# Interface substitutions in a minibinder against ribosomal protein bL9

Target, large ribosomal subunit protein bL9 from *Halorhodospira halophila*: MELILLEKVSNLGNLGDRVRVRPGYGRNYLLPYGKAKMATEENIRYFEERRAELEKAAREAEQAAQARLEQLQELTLTIKAKVGEQGKLFGSVGPADIAEAAEQAGVELARREVRMPEGPIRVAGEYDVQVSLYTDVEGTVKVVVEGDAS

Starting 77-residue minibinder: GEPPPELTPDDRLVDRVIERVLDTLRRKGYDDDTIARSEDAMVYLVIALRRKGVNFLDFSFDFGFKLLYNFIFFLLQ

Folding the sequences together gives this model.
């Protein structure tokens, strides 16, 4: 299956690259998610006519994501939660809670942009939480989960 | 970004049906560009049907083939 990329895809290629992929990867990921189009004569022609505009939009999206990351890295997100013995939370702090805290601090962050590969936070403390804002625009935000025994 | 999703049994069935339609088009002598356009159209039809709650495991292989092949035959008119 031969595709033309509409955005940068990690470990595959850049916007405008023609790539050959396994059909399952193209049919079930790249095409449905809008990351590529079939390399038909029509789609190739459409892309080449729009190349400058698409490249500009991609650069602006990357720059905006980088600026958001820099804002997040200047923040310390404080989340208050009820705790029991030894700082264990009665619940947990997950991606949605971190996204909400960032928005309350004035920086836009979606739940899907927050990565917690080890699961939600279950103990009060300080954490560096991974965020992924755009292809290859990744970093951490400092999160402090404080106990609220009252 | 997001990691690619794992293939479900529904995905595998649909992939087999699509391959059978494409092989049929190749045997009929359609060129590579027409085959690529046909594959593209079938992928988006499948996406649209899944959004409406269609589970392709509820279909026989032959019904799935007839559905997609007739869709492509109509589009190629």
């Amino acid at each position: 299956m031969e595709l033309i990329l509409l955005e940068k895809v990690s470990n595959l290629g850049n916007l405008g690259d023609r790539v050959r992929v396994r059909p399952g990867y193209g049919r079930n990921y790249l095409l449905p998610y809008g990351k590529a189009k079939m390399a038909t004569e029509e789609n190739i022609r459409y892309f080449e006519e729009r190349r400058a505009e698409l490249e500009k939009a991609a650069r602006e999206a990357e720059q905006a994501a980088q600026a958001r990351l820099e804002q997040l890295q200047e923040l310390t997100l404080t989340i208050k939660a009820k705790v029991g013995e030894q700082g264990k939370l009665f619940g947990s702090v997950g991606p949605a809670d971190i996204a909400e805290a960032a928005e309350q601090a004035g920086v836009e962050l979606a739940r899907r942009e927050v990565r917690m590969p080890e699961g939600p936070i279950r103990v009060a403390g300080e954490y560096d939480v991974q965020v992924s804002l755009y292809t290859d625009v990744e970093g951490t935000v400092k999160v402090v989960v404080e106990g609220d025994a009252s | 970004g997001e990691p690619p999703p794992e293939l479900t049994p529904d995905d595998r069935l649909v992939d087999r049906v699509i391959e059978r339609v494409l092989d049929t088009l190749r045997r009929k002598g359609y060129d590579d560009d027409t085959i690529a356009r046909s594959e593209d159209a079938m992928v988006y039809l499948v996406i649209a049907l899944r959004r409406k709650g269609v589970n392709f495991l509820d279909f026989s292989f032959d019904f799935g083939f007839k559905l997609l092949y007739n869709f492509i035959f109509f589009l190629l008119q």

The site was a largely helical surface running from target Gly24 to Asn43, together with Met1. The binder's N-terminal loop lay against target Tyr25, Asn28 and Tyr29, and its first helix faced Arg27 and Asn28. Its second helix crossed target Arg27, Leu31, Pro32 and Met38, reaching Thr40 and Glu41.

All structures and binding changes described here were computed, not measured. Each design was built on and compared with the reference, the best design so far, which was initially the starting sequence.

## 1. Positions 2, 5, 33 and 39

Substituting binder Glu2 to Ile, Pro5 to Leu, Asp33 to Tyr and Glu39 to Tyr gave a large predicted loss. In the reference, Glu2 and Pro5 met target Tyr29, Asp33 met target Glu41, and Glu39 formed a salt bridge with target Arg27. Removing that bridge may have contributed, but the design had no reliable bound structure to inspect.

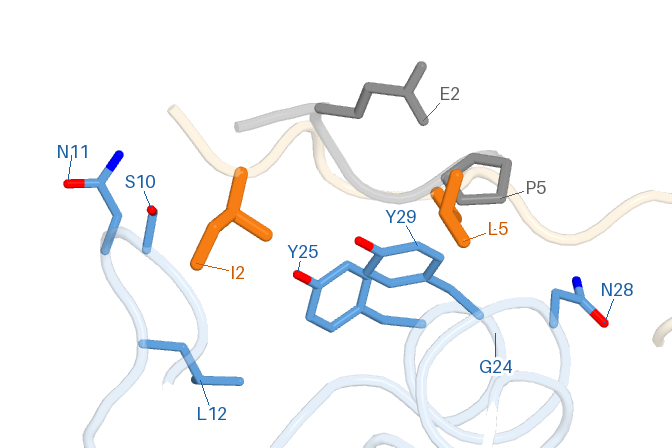
Glu2 to Ile and Pro5 to Leu near target Tyr25, Asn28 and Tyr29, with the reference overlaid on the new pose, old side chains gray, new ones orange and target residues blue. Dashes in these pictures mark polar contacts in a single prediction; the description keeps to bonds found in a majority of the models.

## 2. Positions 4, 39, 43 and 47

Pro4 to Trp, Glu39 to Trp, Val43 to Glu and Ile47 to Asp were predicted to impair binding severely. On the second helix, Val43 had rested against target Arg27 and Leu31, and Ile47 against target Pro32. Carboxylates probably suited this largely nonpolar patch poorly, although Glu39's charge was also removed and the binder's placement became uncertain.

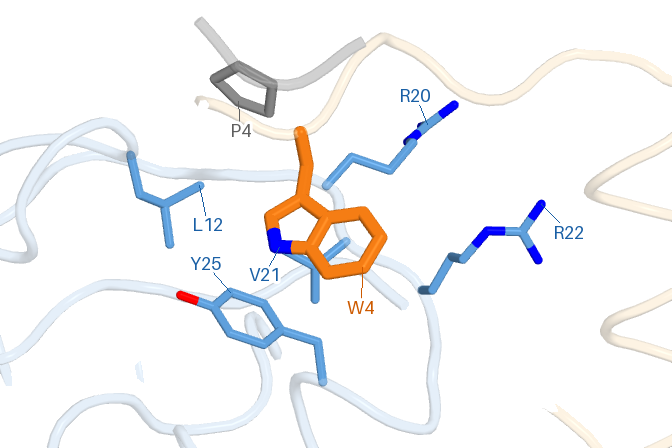
Pro4 to Trp near target Arg22 and Tyr25, with the reference overlaid on the new pose.

## 3. Position 2

Glu2 to Pro alone was predicted to be neutral and was not kept. This loop residue hydrogen-bonded to target Tyr29 through its backbone both before and after, suggesting that the acidic side chain was dispensable. A new backbone hydrogen bond from binder Gly1 to target Ser132 brought no evident benefit.

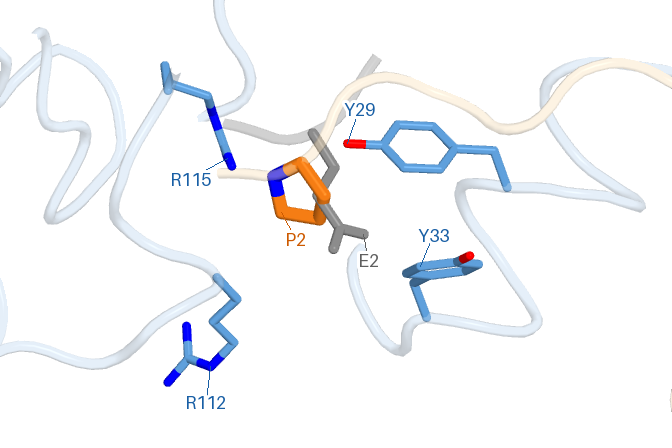
Glu2 to Pro with target Tyr29, Tyr33, Arg112 and Arg115.

## 4. Positions 7, 18, 37 and 39

Leu7 to Tyr, Ile18 to Asp, Arg37 to Ser and Glu39 to Tyr were expected to reduce affinity greatly. Leu7 and Arg37 had touched target Asn28 and Thr40, respectively, while Ile18 and Glu39 both engaged target Arg27. Disturbing packing and charge pairing around that arginine was a plausible cause, but no dependable complex emerged to support it.

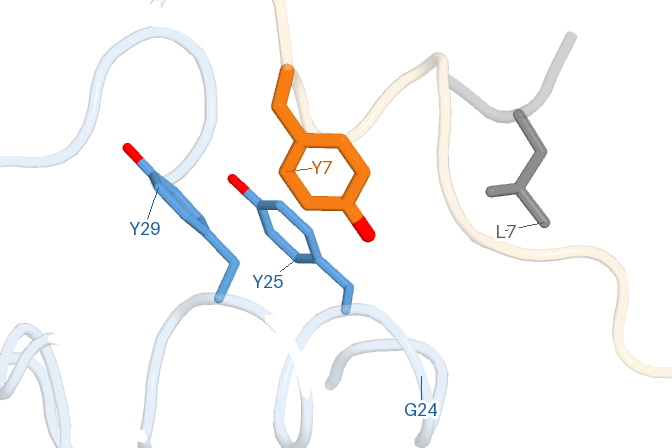
Leu7 to Tyr near target Gly24, Tyr25 and Tyr29, with the reference superimposed on the new pose.

## 5. Positions 1, 7, 14 and 33

Gly1 to Asp, Leu7 to Tyr, Val14 to Ile and Asp33 to Asn were predicted to be deleterious. Asp1 gained hydrogen bonds to target Ser10, Arg115 and Thr135, Asn33 still met target Glu41, and Ile14 stayed outside the interface. However, Tyr7 only grazed target Asn28, binder Asp15 lost its hydrogen bond to that residue, and binder Pro4 and Glu19 lost packing against target Tyr29 and Arg27, respectively. The peripheral gains apparently failed to offset a looser central interface.

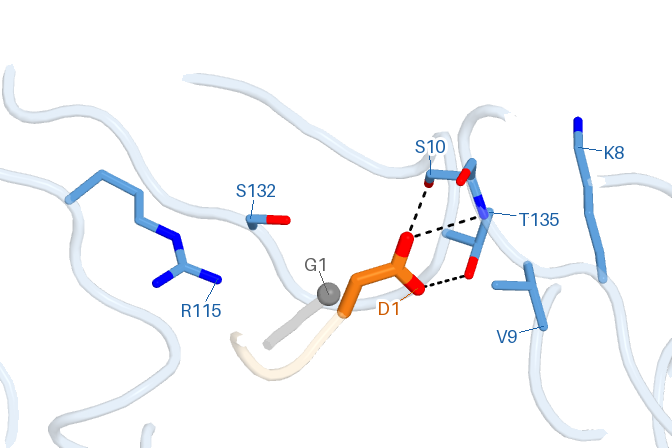
Gly1 to Asp with target Ser10, Arg115, Ser132 and Thr135.

## 6. Positions 2, 19, 33 and 39

A large predicted loss followed Glu2 to Val, Glu19 to Trp, Asp33 to Asn and Glu39 to Gln. Glu19 and Glu39 had each formed a salt bridge with target Arg27, which neither neutral replacement could do. This suggested a need for negative charge there, though the binder could not be placed reliably.

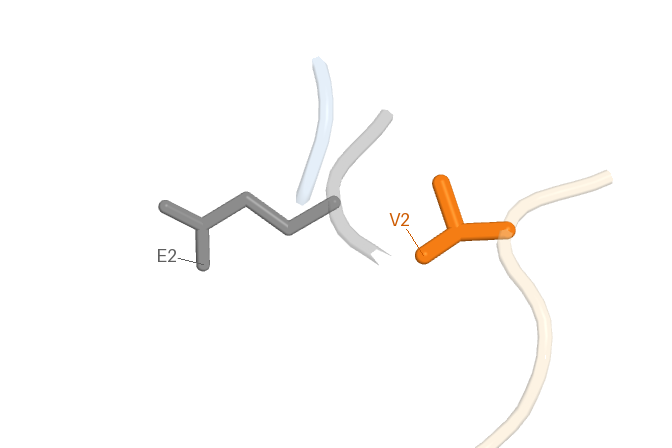
Glu2 to Val, with the reference overlaid on the new pose and no target residue close enough to draw.

## 7. Positions 33, 40, 43 and 44

Asp33 to Arg, Asp40 to Met, Val43 to Asp and Tyr44 to Trp were predicted to be strongly deleterious. The original residues lined the second helix, facing target Glu41, Met38, Arg27 and Leu31. Burying Asp43 beside target Leu31 may have been costly, but the uncertain structure left the cause open.

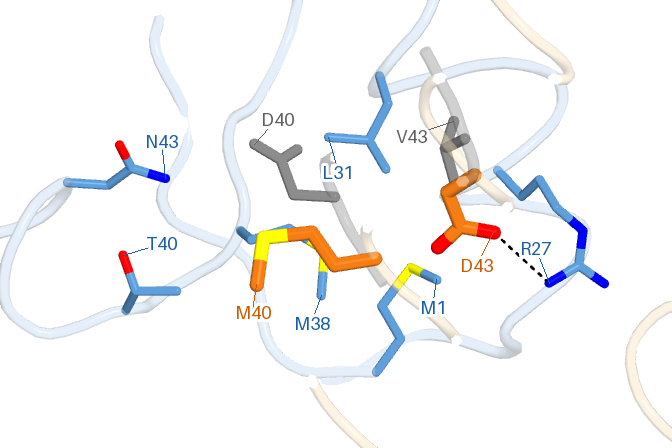
Asp40 to Met and Val43 to Asp with target Arg27, Leu31, Met38 and Asn43.

## 8. Positions 1, 18, 19 and 37

The design with Gly1 to Gln, Ile18 to Tyr, Glu19 to Gln and Arg37 to Leu showed a large predicted loss. Ile18 and Glu19 had both contacted target Arg27 from the first helix. A bulkier ring and a missing charge could have disrupted that arrangement, although no trustworthy pose was obtained.

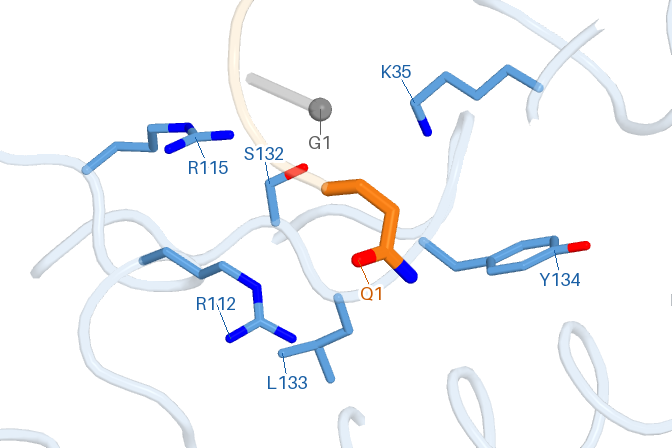
Gly1 to Gln with target Lys35, Arg115 and Ser132.

## 9. Positions 2, 17, 44 and 61

Together, Glu2 to Pro, Val17 to Ala, Tyr44 to Asn and Phe61 to Tyr were predicted to be neutral, so the starting sequence remained the reference. Positions 17 and 61 made no lasting target contact. Hydrogen bonds from binder positions 2, 33 and 44 to target Tyr29, Glu41 and Leu31, respectively, disappeared. New ones from binder Gly1 to target Ser10 and binder Asp40 to target Asn43 may have compensated.

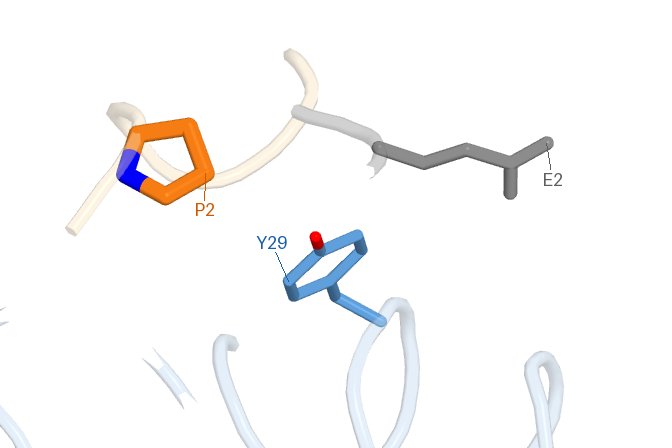
Glu2 to Pro near target Tyr29, with the reference superimposed on the new pose.

## 10. Position 40

Asp40 to Glu gave a large predicted gain, and this design became the reference. Asp40, on the second helix, had simply rested against target Met38. Glu40 kept that contact, hydrogen-bonded to the target's Met38 backbone and Asn43, and formed a salt bridge with target Lys37. Binder Asp33 also gained packing against target Thr40. Because the charge was unchanged, the benefit probably came from reach, with an extra methylene bringing the carboxylate to its polar partners.

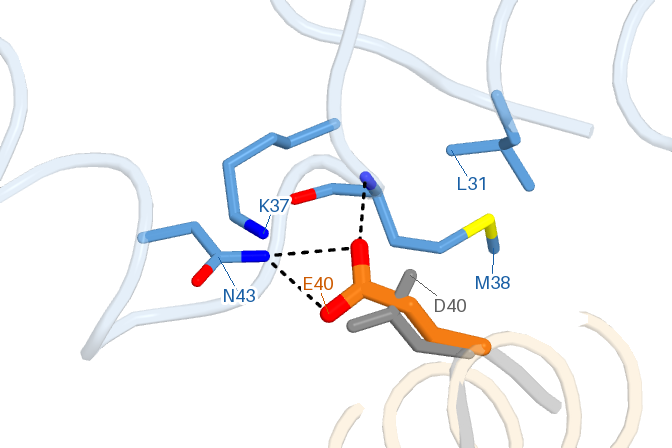
Asp40 to Glu with target Leu31, Lys37, Met38 and Asn43.

## 11. Positions 11, 19, 33 and 47

Asp11 to Thr, Glu19 to Asp, Asp33 to Asn and Ile47 to Thr were predicted to improve binding slightly and were carried forward. Thr11 and Thr47 preserved packing against target Asn28 and Pro32, and Asp19 kept the salt bridge to target Arg27. Asn33 retained its hydrogen bond to the target Glu41 backbone and added one to Glu42. Removing a negative charge beside these glutamates may have helped, but Asn33 also appeared in designs 5 and 6, both predicted losses, and was never tested alone.

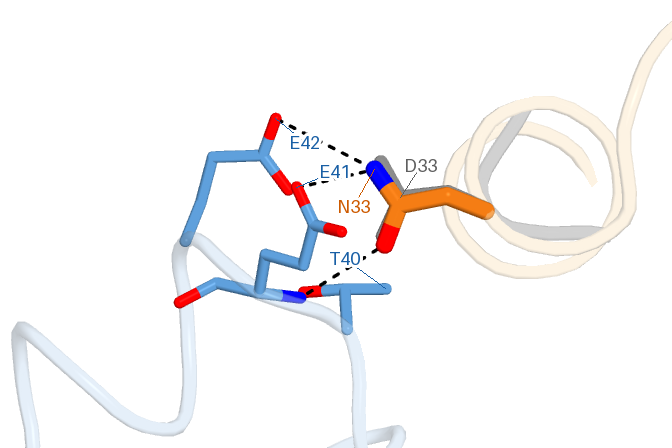
Asp33 to Asn with target Thr40, Glu41 and Glu42.

## 12. Positions 2, 7, 64 and 74

Glu2 to Pro, Leu7 to Glu, Gly64 to Ile and Phe74 to Lys were expected to enhance affinity slightly, and all entered the reference. Pro2 stayed against target Tyr33 but lost the hydrogen bond to Tyr29. Leu7 had by then only brushed target Asn28, and neither Glu7 nor the third-helix residues Ile64 and Lys74 made persistent target contact. The contacts did not explain the gain.

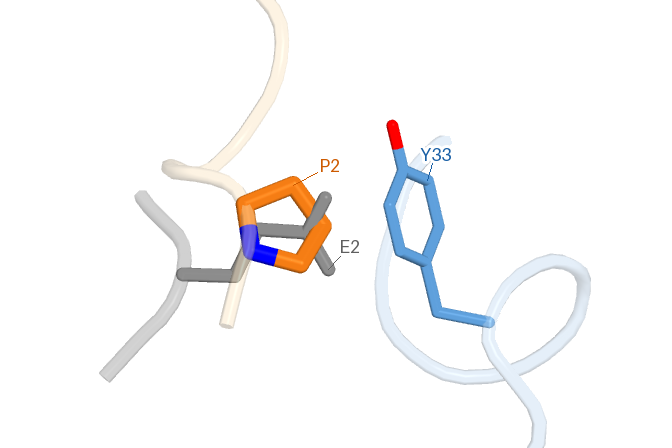
Glu2 to Pro beside target Tyr33.

## 13. Positions 2, 15, 36 and 43

Pro2 to Phe, Asp15 to Leu, Ala36 to Tyr and Val43 to Leu produced a large predicted loss. Leucine could not reproduce Asp15's salt bridge to target Arg27 or its side-chain hydrogen bond to Asn28. The larger residues at binder positions 36 and 43 might also have crowded target Met38 and Leu31, but the pose was too uncertain to tell.

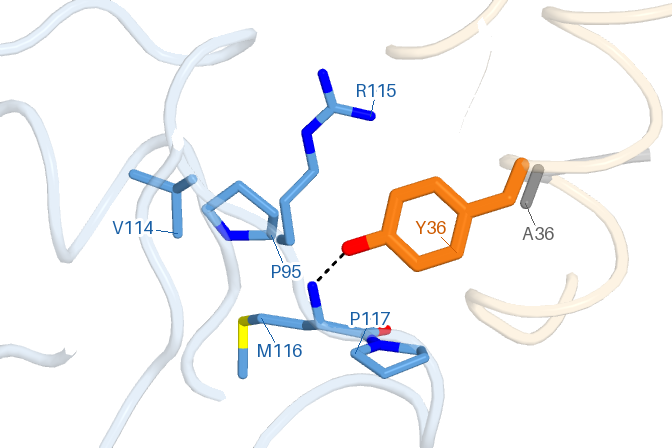
Ala36 to Tyr near target Pro95, Arg115 and Pro117, with the reference overlaid on the new pose.

## 14. Positions 2, 36, 43 and 50

Pro2 to Ile, Ala36 to Tyr, Val43 to Asp and Arg50 to Thr were predicted to impair binding greatly. Val43 had nestled among target Arg27, Leu31 and Pro32, and Arg50 had hydrogen-bonded to target Asn28. Charging the former site and shortening the latter side chain were plausible liabilities, though no convincing complex resulted.

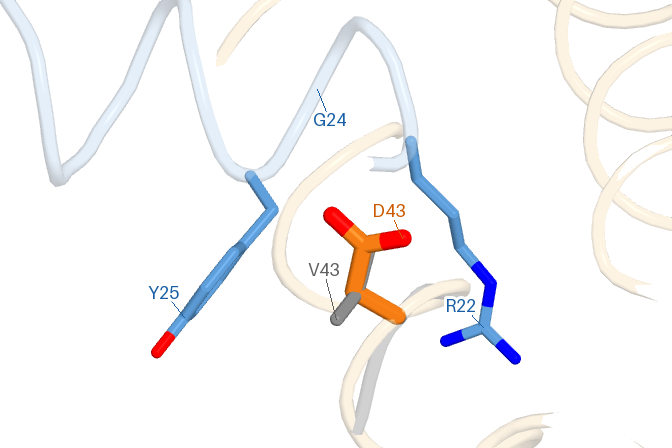
Val43 to Asp near target Arg22, Gly24 and Tyr25, with the reference superimposed on the new pose.

## What the predictions favored

Design 12 was the best overall, with a large predicted gain over the start: GPPPPEETPDTRLVDRVIDRVLDTLRRKGYDDNTIARSEEAMVYLVTALRRKGVNFLDFSFDFIFKLLYNFIFKLLQ

It combined Glu40 with Thr11, Asp19, Asn33 and Thr47 from design 11 and its own Pro2, Glu7, Ile64 and Lys74.

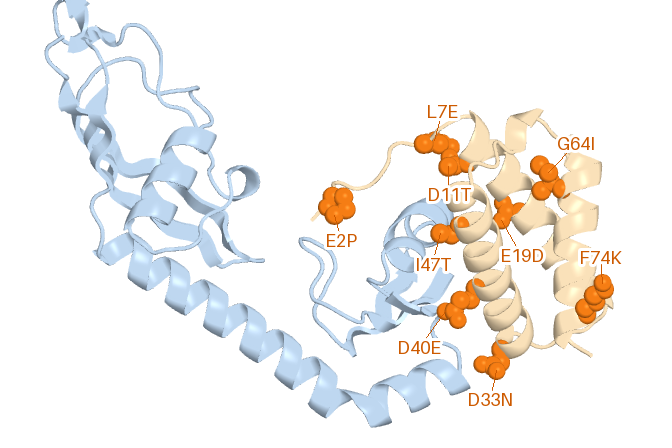
The whole final complex, with the target pale blue, the binder pale orange and side chains that differ from the start as orange spheres.

The clearest predicted preference was for glutamate over aspartate at binder position 40. Its hydrogen bonds to target Met38 and Asn43 persisted in the final complex, although the Lys37 salt bridge did not.

Less directly, the predictions favored acidic residues at binder positions 15, 19 and 39 around target Arg27, with Ile18 packed alongside. They also favored compact, nonpolar Val43 against target Leu31 and Pro32, and retained loop prolines 4 and 5 against the target tyrosines. Neutral, polar Asn33 was accommodated beside target Glu41, while positions 2, 44 and 47 tolerated some change.

The predictions argued against removing the acids around target Arg27, replacing Ile18 with a charged or aromatic residue, charging or enlarging Val43, and placing tyrosine at position 36. Each accompanied large predicted losses, though always alongside other substitutions.